Client: The target is a chemotaxis phosphatase CheX-like domain-containing protein from Archaea, and the sequence may be one domain of it. The binder is a 64-residue minibinder. What is the target, and where does the binder sit?
Target sequence: MDRDELRKWIIEAVDNVLSTSFFTIVEPIIDGSPQAIEPKSGPIFHAWVELTEAENAIKIDLFFTSPFLNKITLDFLGIEEGTKLSNQDLTDMAEEIANMVAGEMVGKLGEKWLISLPTSKMETETTIAEGEVVICLTDMEGDVFFIALS
Starting binder sequence: DEEFERKAELYEDKIEEVSAVEEEKMEDAKGSGKKLKEVIEQFERPVEIFEEKLNRLIRKHLNQ

A model of the two together, with the target as the first chain:
Amino acid sequence: MDRDELRKWIIEAVDNVLSTSFFTIVEPIIDGSPQAIEPKSGPIFHAWVELTEAENAIKIDLFFTSPFLNKITLDFLGIEEGTKLSNQDLTDMAEEIANMVAGEMVGKLGEKWLISLPTSKMETETTIAEGEVVICLTDMEGDVFFIALS
Amino acid sequence: DEEFERKAELYEDKIEEVSAVEEEKMEDAKGSGKKLKEVIEQFERPVEIFEEKLNRLIRKHLNQ
Repeated sequence: MDRDELRKWIIEAVDNVLSTSFFTIVEPIIDGSPQAIEPKSGPIFHAWVELTEAENAIKIDLFFTSPFLNKITLDFLGIEEGTKLSNQDLTDMAEEIANMVAGEMVGKLGEKWLISLPTSKMETETTIAEGEVVICLTDMEGDVFFIALS
Repeated sequence: DEEFERKAELYEDKIEEVSAVEEEKMEDAKGSGKKLKEVIEQFERPVEIFEEKLNRLIRKHLNQ
């Protein structure tokens, strides 16, 4: 699998999900660093899903800050700005976003690819294995999140 | 400034993209009032929300 093409497809998939369901425009950060991704408030919501086809596997990890995930979830649900959602609500949403992104990726990869059930956890810091593809994204208000592919 | 113009263009491009998809879906739903209503409800909200976000960006820029 061409890593540059996979990187392009995941950015498109995430953009499609966030723009159509969460009304959020995102773009990659060209010179982004892990330090730019650190949480400012609250836990990091880490959701992941695995795509498989025969002997091929792709793991997609999404890492959201609490303020960002809360903001986009309010838009998704049509809830008044400023509402603070529970950690369980945000965990559920992170998993649903991972599932939506996986669905978009299957559309690009082909219908023989299988999607795992999404998993999530709350973390106090991000953990990225050496050698993973890391994509940092920002919205129009400067809120940052990232994706790891393996 | 250059940052404002870039962000405004991103919103405008997204609004055009969503609107173009809506037109395509409305053409596909031609002949079914139920499907037409579903398409309208599905796509009018995103356009309105993106337009509101663009308007907020413009107001913030003008008030700086």

Consultant: CheX proteins remove phosphate from the signalling protein CheY in bacterial and archaeal chemotaxis. The site here combines greasy loop residues, Phe23, Ile25 and Met140, with helix residues such as Ser19 and the acidic Asp75. Two binder helices cover it. On helix 1, Lys7, Leu10 and Tyr11 lie against Met140, Tyr11 also meets Ile25, and Lys14 reaches Ser19 and Ile25. On helix 2, Arg45, Pro46, Ile49 and Phe50 gather around Phe23, while Lys53 pairs with Asp75. Every verdict on binding comes from a computed interface score, and the structures are modelled too; nothing is measured.

Client: Start with helix 1. Does the Y11M variant represent an improvement in binding to the target?

Consultant: No, a predicted regression, so the parent stays as it is. In the parent, the binder's Tyr11 rests on the target's Ile25 and Met140. The model gives no trustworthy placement for the variant, so Met11's contacts can't be read. Perhaps methionine, without an aromatic ring, doesn't replace tyrosine here by itself.

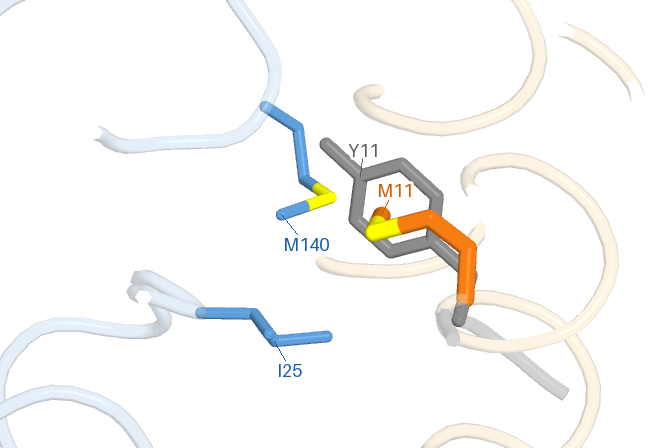
Y11M on the binder, with the old side chain in gray, the new one in orange and the target's Ile25 and Met140 in blue. These views use one predicted model apiece and draw its polar contacts as dashes; the discussion ignores those that don't recur across predictions.

Client: Now two mutations together, L10E and Y11L. Is binding to the target worse or better with them?

Consultant: Worse, the model predicts, and the parent is kept. Leu10 sits against the target's Met140, and Tyr11 covers Met140 and Ile25. Neither replacement has a reliable modelled position. A charged glutamate is a poor match for a greasy methionine, which may be part of the problem, but the pair can't be split into separate effects.

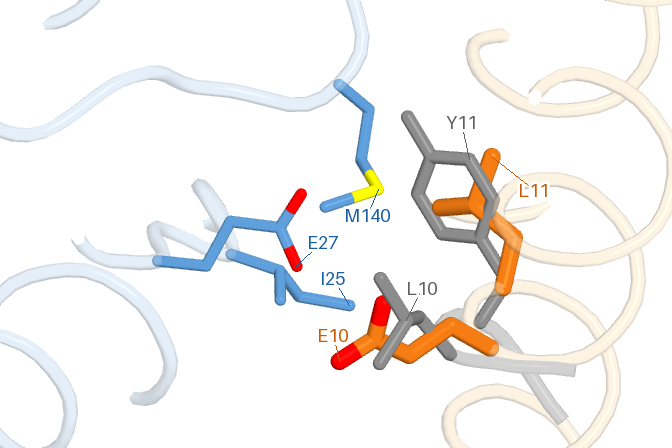
L10E and Y11L on the binder, with the target's Ile25, Glu27 and Met140.

Client: Over to helix 2. Which direction does binding move with I49R?

Consultant: Nowhere; it is predicted to stay about flat, and the parent is unchanged. Ile49 touches only the target's Phe23 at this stage. Arg49 keeps that contact and adds a salt bridge to Asp75, while Arg45 gains an H-bond to the backbone of Phe76. The new polar contacts may simply offset the loss of a greasy side chain.

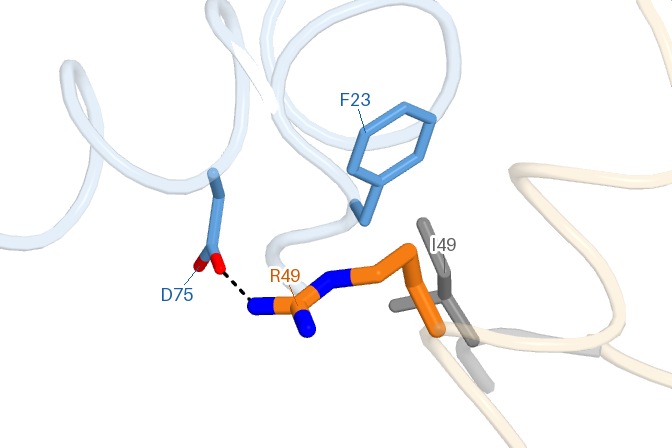
I49R on the binder, with the target's Phe23 and Asp75.

Client: Glu22 is on helix 1, with no steady contact to the target. With E22Y, is binding to the target tightened or loosened?

Consultant: Tightened, by the model's estimate, so E22Y is carried into the new parent. The contacts don't say why: Tyr22 has no steady target contact in this model either. The mutation does swap a negative charge for a large aromatic side chain, but linking that to the gain would be a guess.

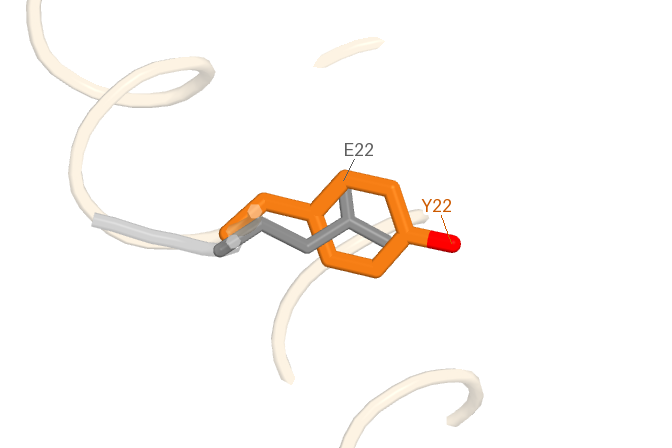
E22Y on the binder, with the old binder laid onto the new pose and no target residue close enough to be drawn.

Client: Two positions along, does the E24K variant represent an improvement in binding to the target?

Consultant: No, a large predicted regression, and the parent keeps Glu24. Neither the glutamate nor the lysine holds a steady contact with the target, so the interface offers no explanation. The mutation reverses a charge on the binder, and any harm may arise away from the contacts listed.

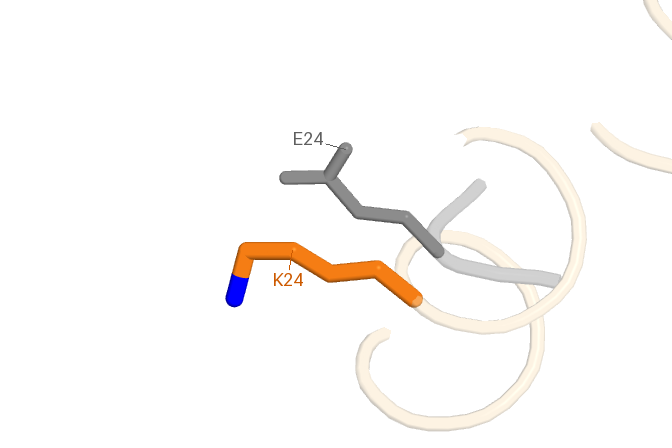
E24K on the binder, with no target residue close enough to be drawn.

Client: On helix 2, Pro46 rests on the target's Phe23. Is binding to the target worse or better with P46V?

Consultant: Worse, according to the prediction, so proline stays. The contacts don't account for it well. Val46 still rests on Phe23, and Lys14 even gains a salt bridge to the target's Asp15 and contact with Ser19. One possible cost is that the binder's Glu17 now lies close to Asp15, and like charges repel.

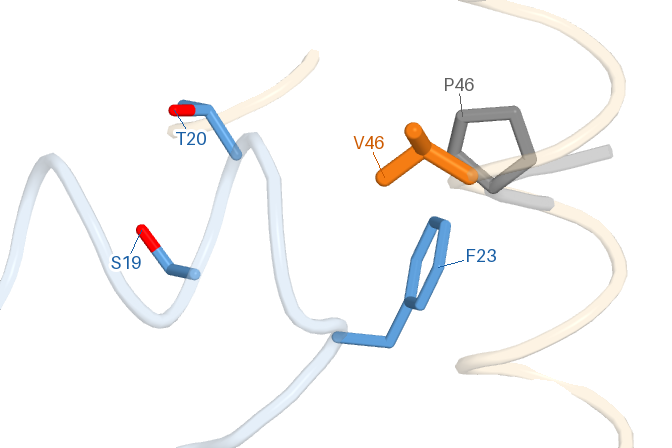
P46V on the binder, with the target's Ser19, Thr20 and Phe23.

Client: Y11M returns, this time with I15F one helical turn further on. Which direction does binding move with the pair?

Consultant: Upward, in the model's ranking, and both mutations join the parent. The binder shifts its pose. Met11 now meets Phe23 and Met140, and Phe15, where isoleucine had no steady contact, lies on Phe23. Lys14 gains a salt bridge to Asp15 and contact with Phe23, and Val18 reaches Ser19. In exchange, Arg6 loses its salt bridge to Glu27, Leu10 leaves Met140 and Arg45 leaves Phe23. Two aromatic rings meeting may help, but the credit belongs to the pair, since Y11M alone is predicted to be worse in the earlier parent.

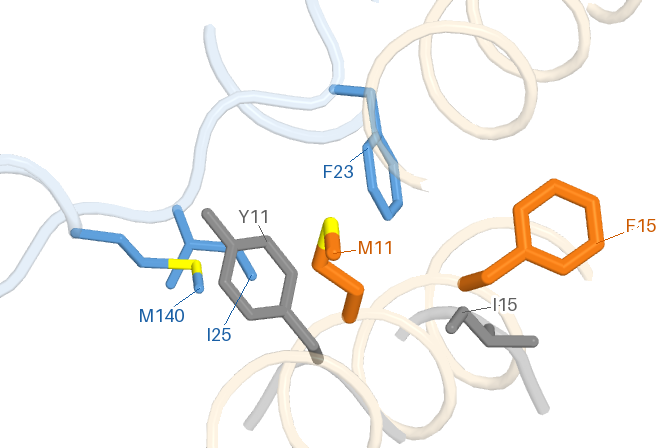
Y11M and I15F on the binder, with the target's Phe23, Ile25 and Met140.

Client: Phe50 on helix 2 also touches Phe23. With F50V, is binding to the target tightened or loosened?

Consultant: Loosened, and by a wide margin in the prediction, so Phe50 stays in the parent. The variant has no dependable modelled pose, which leaves Val50's contacts unknown. Valine is smaller and has no ring, so it probably covers Phe23 less well.

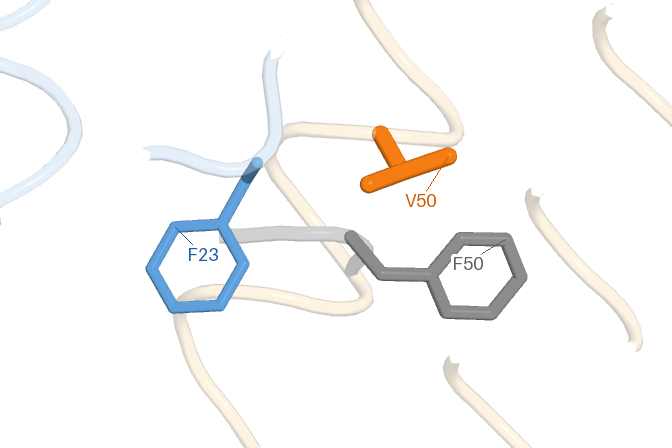
F50V on the binder, with the target's Phe23.

Client: Lys14 lies between greasy and acidic target residues. Does the K14M variant represent an improvement in binding to the target?

Consultant: No, a large predicted regression; the parent keeps its lysine. Lys14 forms a salt bridge with Asp15 while its chain lies along Phe23 and Ile25. Methionine could offer greasy contact but carries no charge for Asp15, which is the likely loss. The variant's own pose is too uncertain to check.

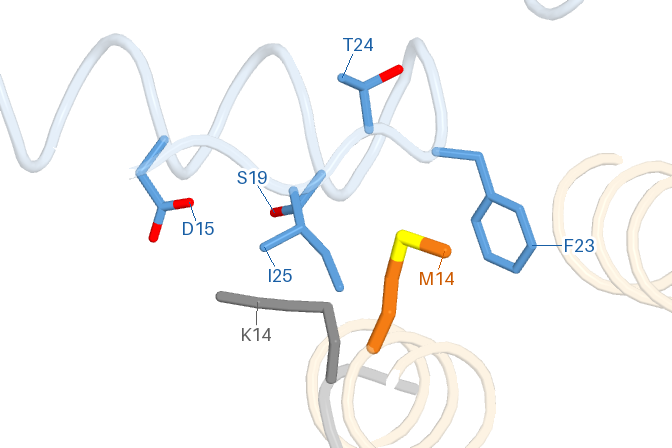
K14M on the binder, with the target's Asp15, Ser19, Phe23, Thr24 and Ile25.

Client: Near the start of helix 1, Lys7 lies against Met140. Is binding to the target worse or better with K7A?

Consultant: Far worse, the model predicts, and Lys7 remains. Alanine is much shorter than lysine, so it probably can't cover Met140 in the same way. No firm pose is available to confirm that.

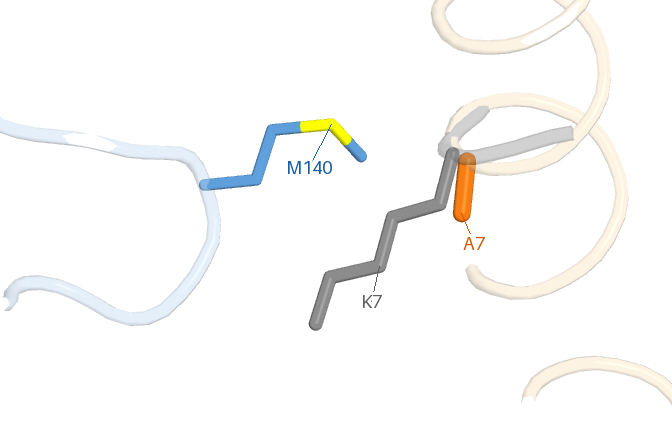
K7A on the binder, with the variant laid onto the earlier design's pose and the target's Met140 drawn.

Client: Next, M11F on helix 1 together with R56T on helix 2. Which direction does binding move?

Consultant: Downward, and steeply, in the prediction, so neither mutation is kept. The parent's Met11 touches Phe23 and Met140, and its Arg56 forms a salt bridge with Asp75. Threonine has no charge to offer that aspartate, a plausible part of the loss. The share due to Phe11 can't be isolated, and the variant's placement is unclear.

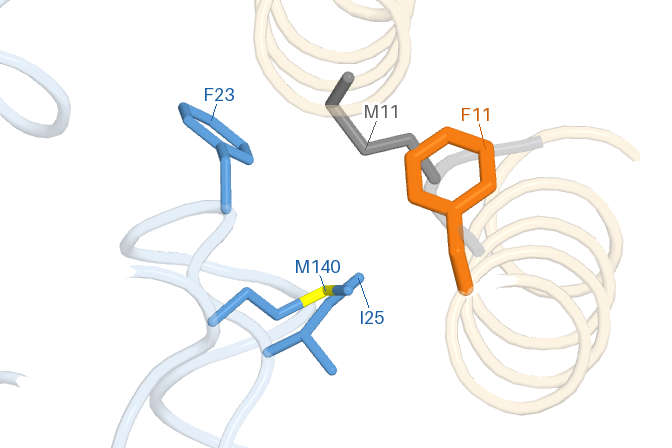
M11F on the binder, with the target's Phe23, Ile25 and Met140.

Client: M11F again, now paired with I49D. With both, is binding to the target tightened or loosened?

Consultant: Loosened, strongly so in the model, and the parent stands. Ile49 now sits among the target's Phe22, Phe23 and Asp75. Aspartate would bring a negative charge to greasy rings and a like-charged neighbour, so it is a reasonable suspect. Still, the two mutations come together and the pose is unreliable, so Phe11 can't be judged separately.

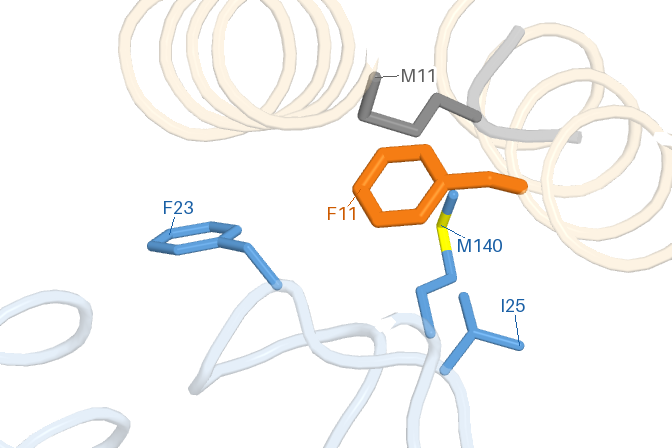
M11F on the binder, with the target's Phe23, Ile25 and Met140.

Client: Glu52 on helix 2 has no steady target contact. Does the E52L variant represent an improvement in binding to the target?

Consultant: Yes, a predicted improvement, and E52L enters the parent. Leu52 now lies against the target's Asp75, although Lys53 gives up its salt bridge with that same residue. Removing a negative charge from the neighbourhood of an aspartate may ease repulsion, which would fit the gain.

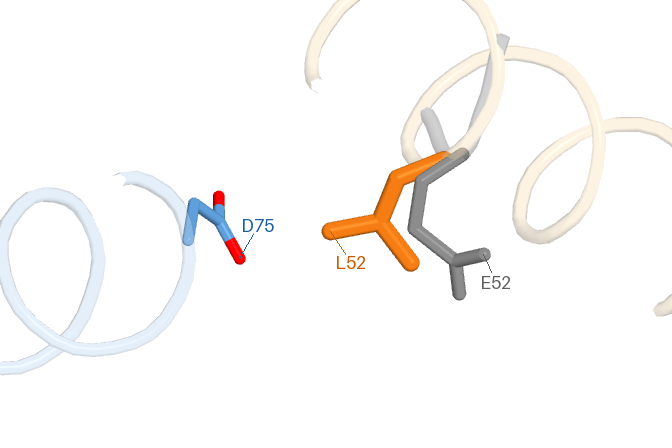
E52L on the binder, with the target's Asp75.

Client: Back to Lys7, with a greasy replacement of fair size. Is binding to the target worse or better with K7I?

Consultant: Worse, by the model's reckoning, so lysine is retained. Ile7 has no steady contact with the target, whereas Lys7 covers Met140. Met11 also loses Met140, and Lys14 loses its salt bridge to Asp15. Lysine's longer chain may be what reaches Met140, which would fit the K7A result too.

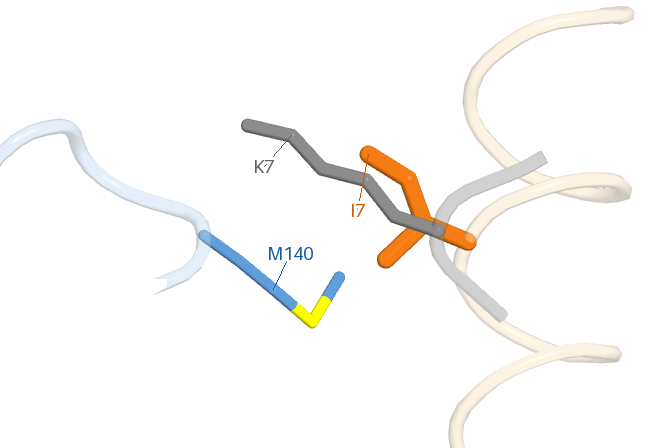
K7I on the binder, with the target's Met140.

Client: Val21 on helix 1 touches the target's Thr20. Which direction does binding move with V21I?

Consultant: Nowhere; the prediction is about level, and the parent keeps valine. Ile21 holds the same contact with Thr20, and Lys14 gains contact with Ser19. Both side chains are greasy and similar in shape, so a small effect is unsurprising.

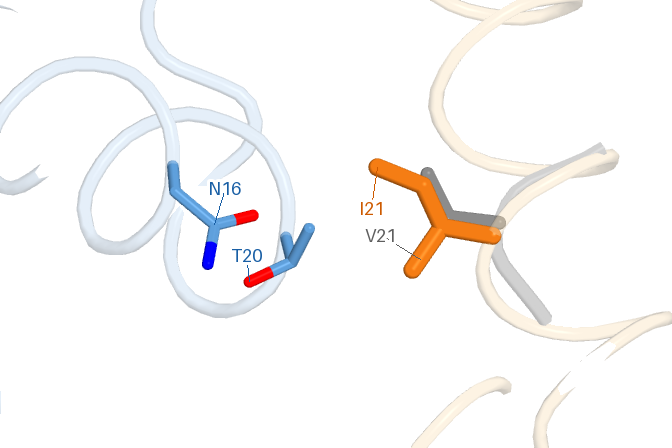
V21I on the binder, with the target's Asn16 and Thr20.

Client: Phe15 arrived together with Met11. With F15V alone, is binding to the target tightened or loosened?

Consultant: Loosened, by a large predicted margin, so Phe15 stays. Val15 has no steady target contact, and the pose shifts. Lys14 loses Asp15 and Phe23, and Val18 loses Ser19. Arg6 regains its salt bridge to Glu27, Arg45 an H-bond to the backbone of Asp75 and Pro46 its contact with Phe23, yet these don't make up the difference. The smaller valine, lacking a ring, probably can't replace phenylalanine against Phe23.

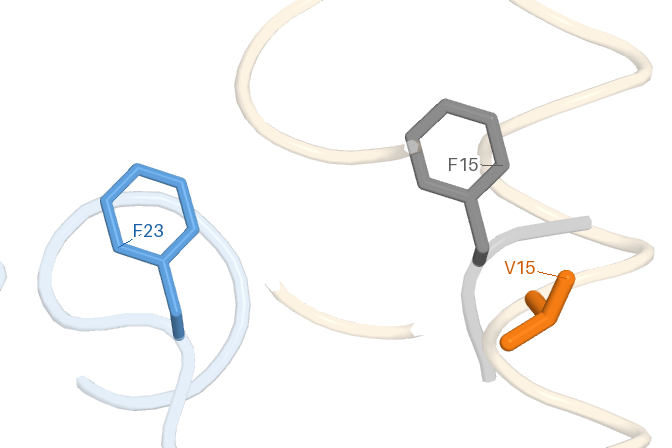
F15V on the binder, with the target's Phe23.

Client: I49R was tried in the starting design. In the current parent, does the I49R variant represent an improvement in binding to the target?

Consultant: No, a large predicted regression this time, and Ile49 stays. Earlier, it touched only Phe23; in this parent it lies among Phe22, Phe23, Asp75 and Phe76. A charged arginine probably suits that greasier setting less well. The variant's pose is too uncertain to show whether it still reaches Asp75.

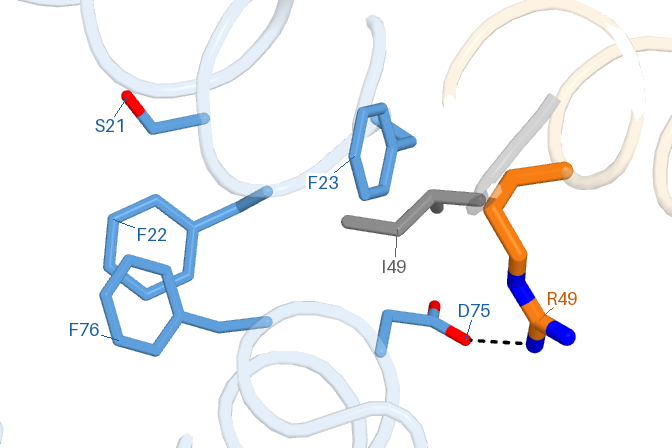
I49R on the binder, with the target's Ser21, Phe22, Phe23, Asp75 and Phe76.

Client: Now Y22D on helix 1 with R56A on helix 2. Is binding to the target worse or better with the two together?

Consultant: Far worse, in the prediction, and the parent is unchanged. Tyr22 now touches Thr20 and H-bonds to its backbone, while Arg56 holds a salt bridge to Asp75. Alanine can't form that salt bridge, and aspartate is much smaller than tyrosine. Either could hurt, but with no dependable pose the shares stay unknown.

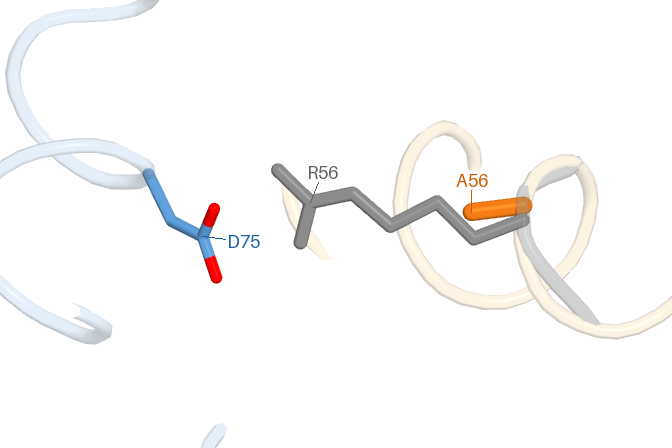
R56A on the binder, with the variant laid onto the earlier design's pose and the target's Asp75 drawn.

Client: Last, L52S and K53V, neighbours on helix 2. Which direction does binding move?

Consultant: Downward, by a large predicted margin, so both parent residues stay. Leu52 lies against Asp75, and Lys53 H-bonds to the backbone of Phe23 and to Thr24. Valine can't make those H-bonds with its side chain, a likely part of the loss, though serine's share can't be separated. The variant has no clear pose.

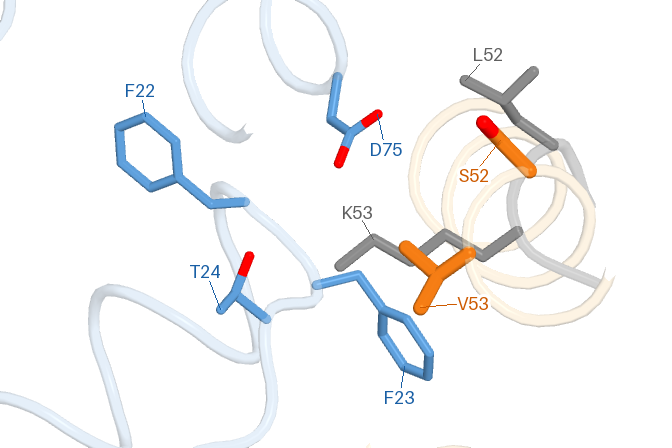
L52S and K53V on the binder, with the target's Phe22, Phe23, Thr24 and Asp75.

Client: Which design is the overall best, then?

Consultant: The parent with Y11M, I15F, E22Y and E52L, predicted to bind far better than the start, with a confidently modelled interface.
Final binder sequence: DEEFERKAELMEDKFEEVSAVYEEKMEDAKGSGKKLKEVIEQFERPVEIFELKLNRLIRKHLNQ

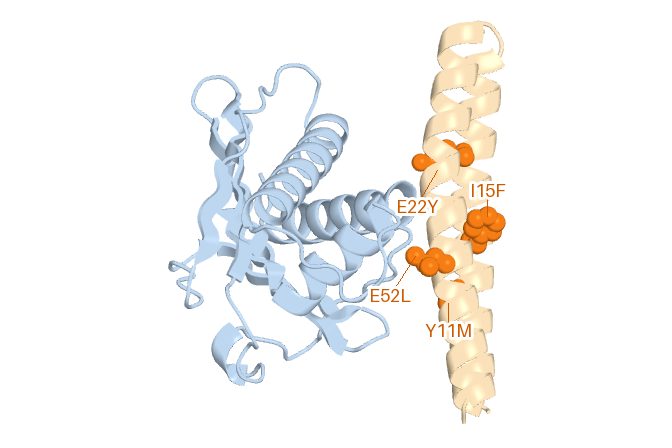
The whole final complex, with the target in pale blue, the binder in pale orange and the side chains that differ from the start as orange spheres.

Client: What does this target want from a binder?

Consultant: The predictions favor an aromatic centre over the target's Phe23: phenylalanine at 15 and 50, since valine at either is predicted to be far worse. Ile49 belongs to the same greasy patch. Arginine is tolerated there in the starting pose but not in the final one, and aspartate fares badly alongside M11F.

Around that centre, they favor positive charge facing the target's acids. Lys14 pairs with Asp15, and its greasy replacement is costly. Arg56 pairs with Asp75, and Lys53 H-bonds near Phe23 and Thr24, though both are tested only alongside other mutations. At position 7, lysine's long chain over Met140 is preferred to alanine or isoleucine.

Position 52 favors leucine over glutamate, next to Asp75. Position 22 favors tyrosine over glutamate, for reasons the contacts leave open. Met11 is favored together with Phe15, not alone in the starting design. Pro46 is better kept than changed to valine, and position 21 accepts valine or isoleucine.

What to avoid, then, is trimming the aromatic residues, removing Lys14's charge, or placing charge in the greasy patch of the final pose. Glu24 also deserves caution: it has no steady target contact, yet E24K is predicted to be far worse.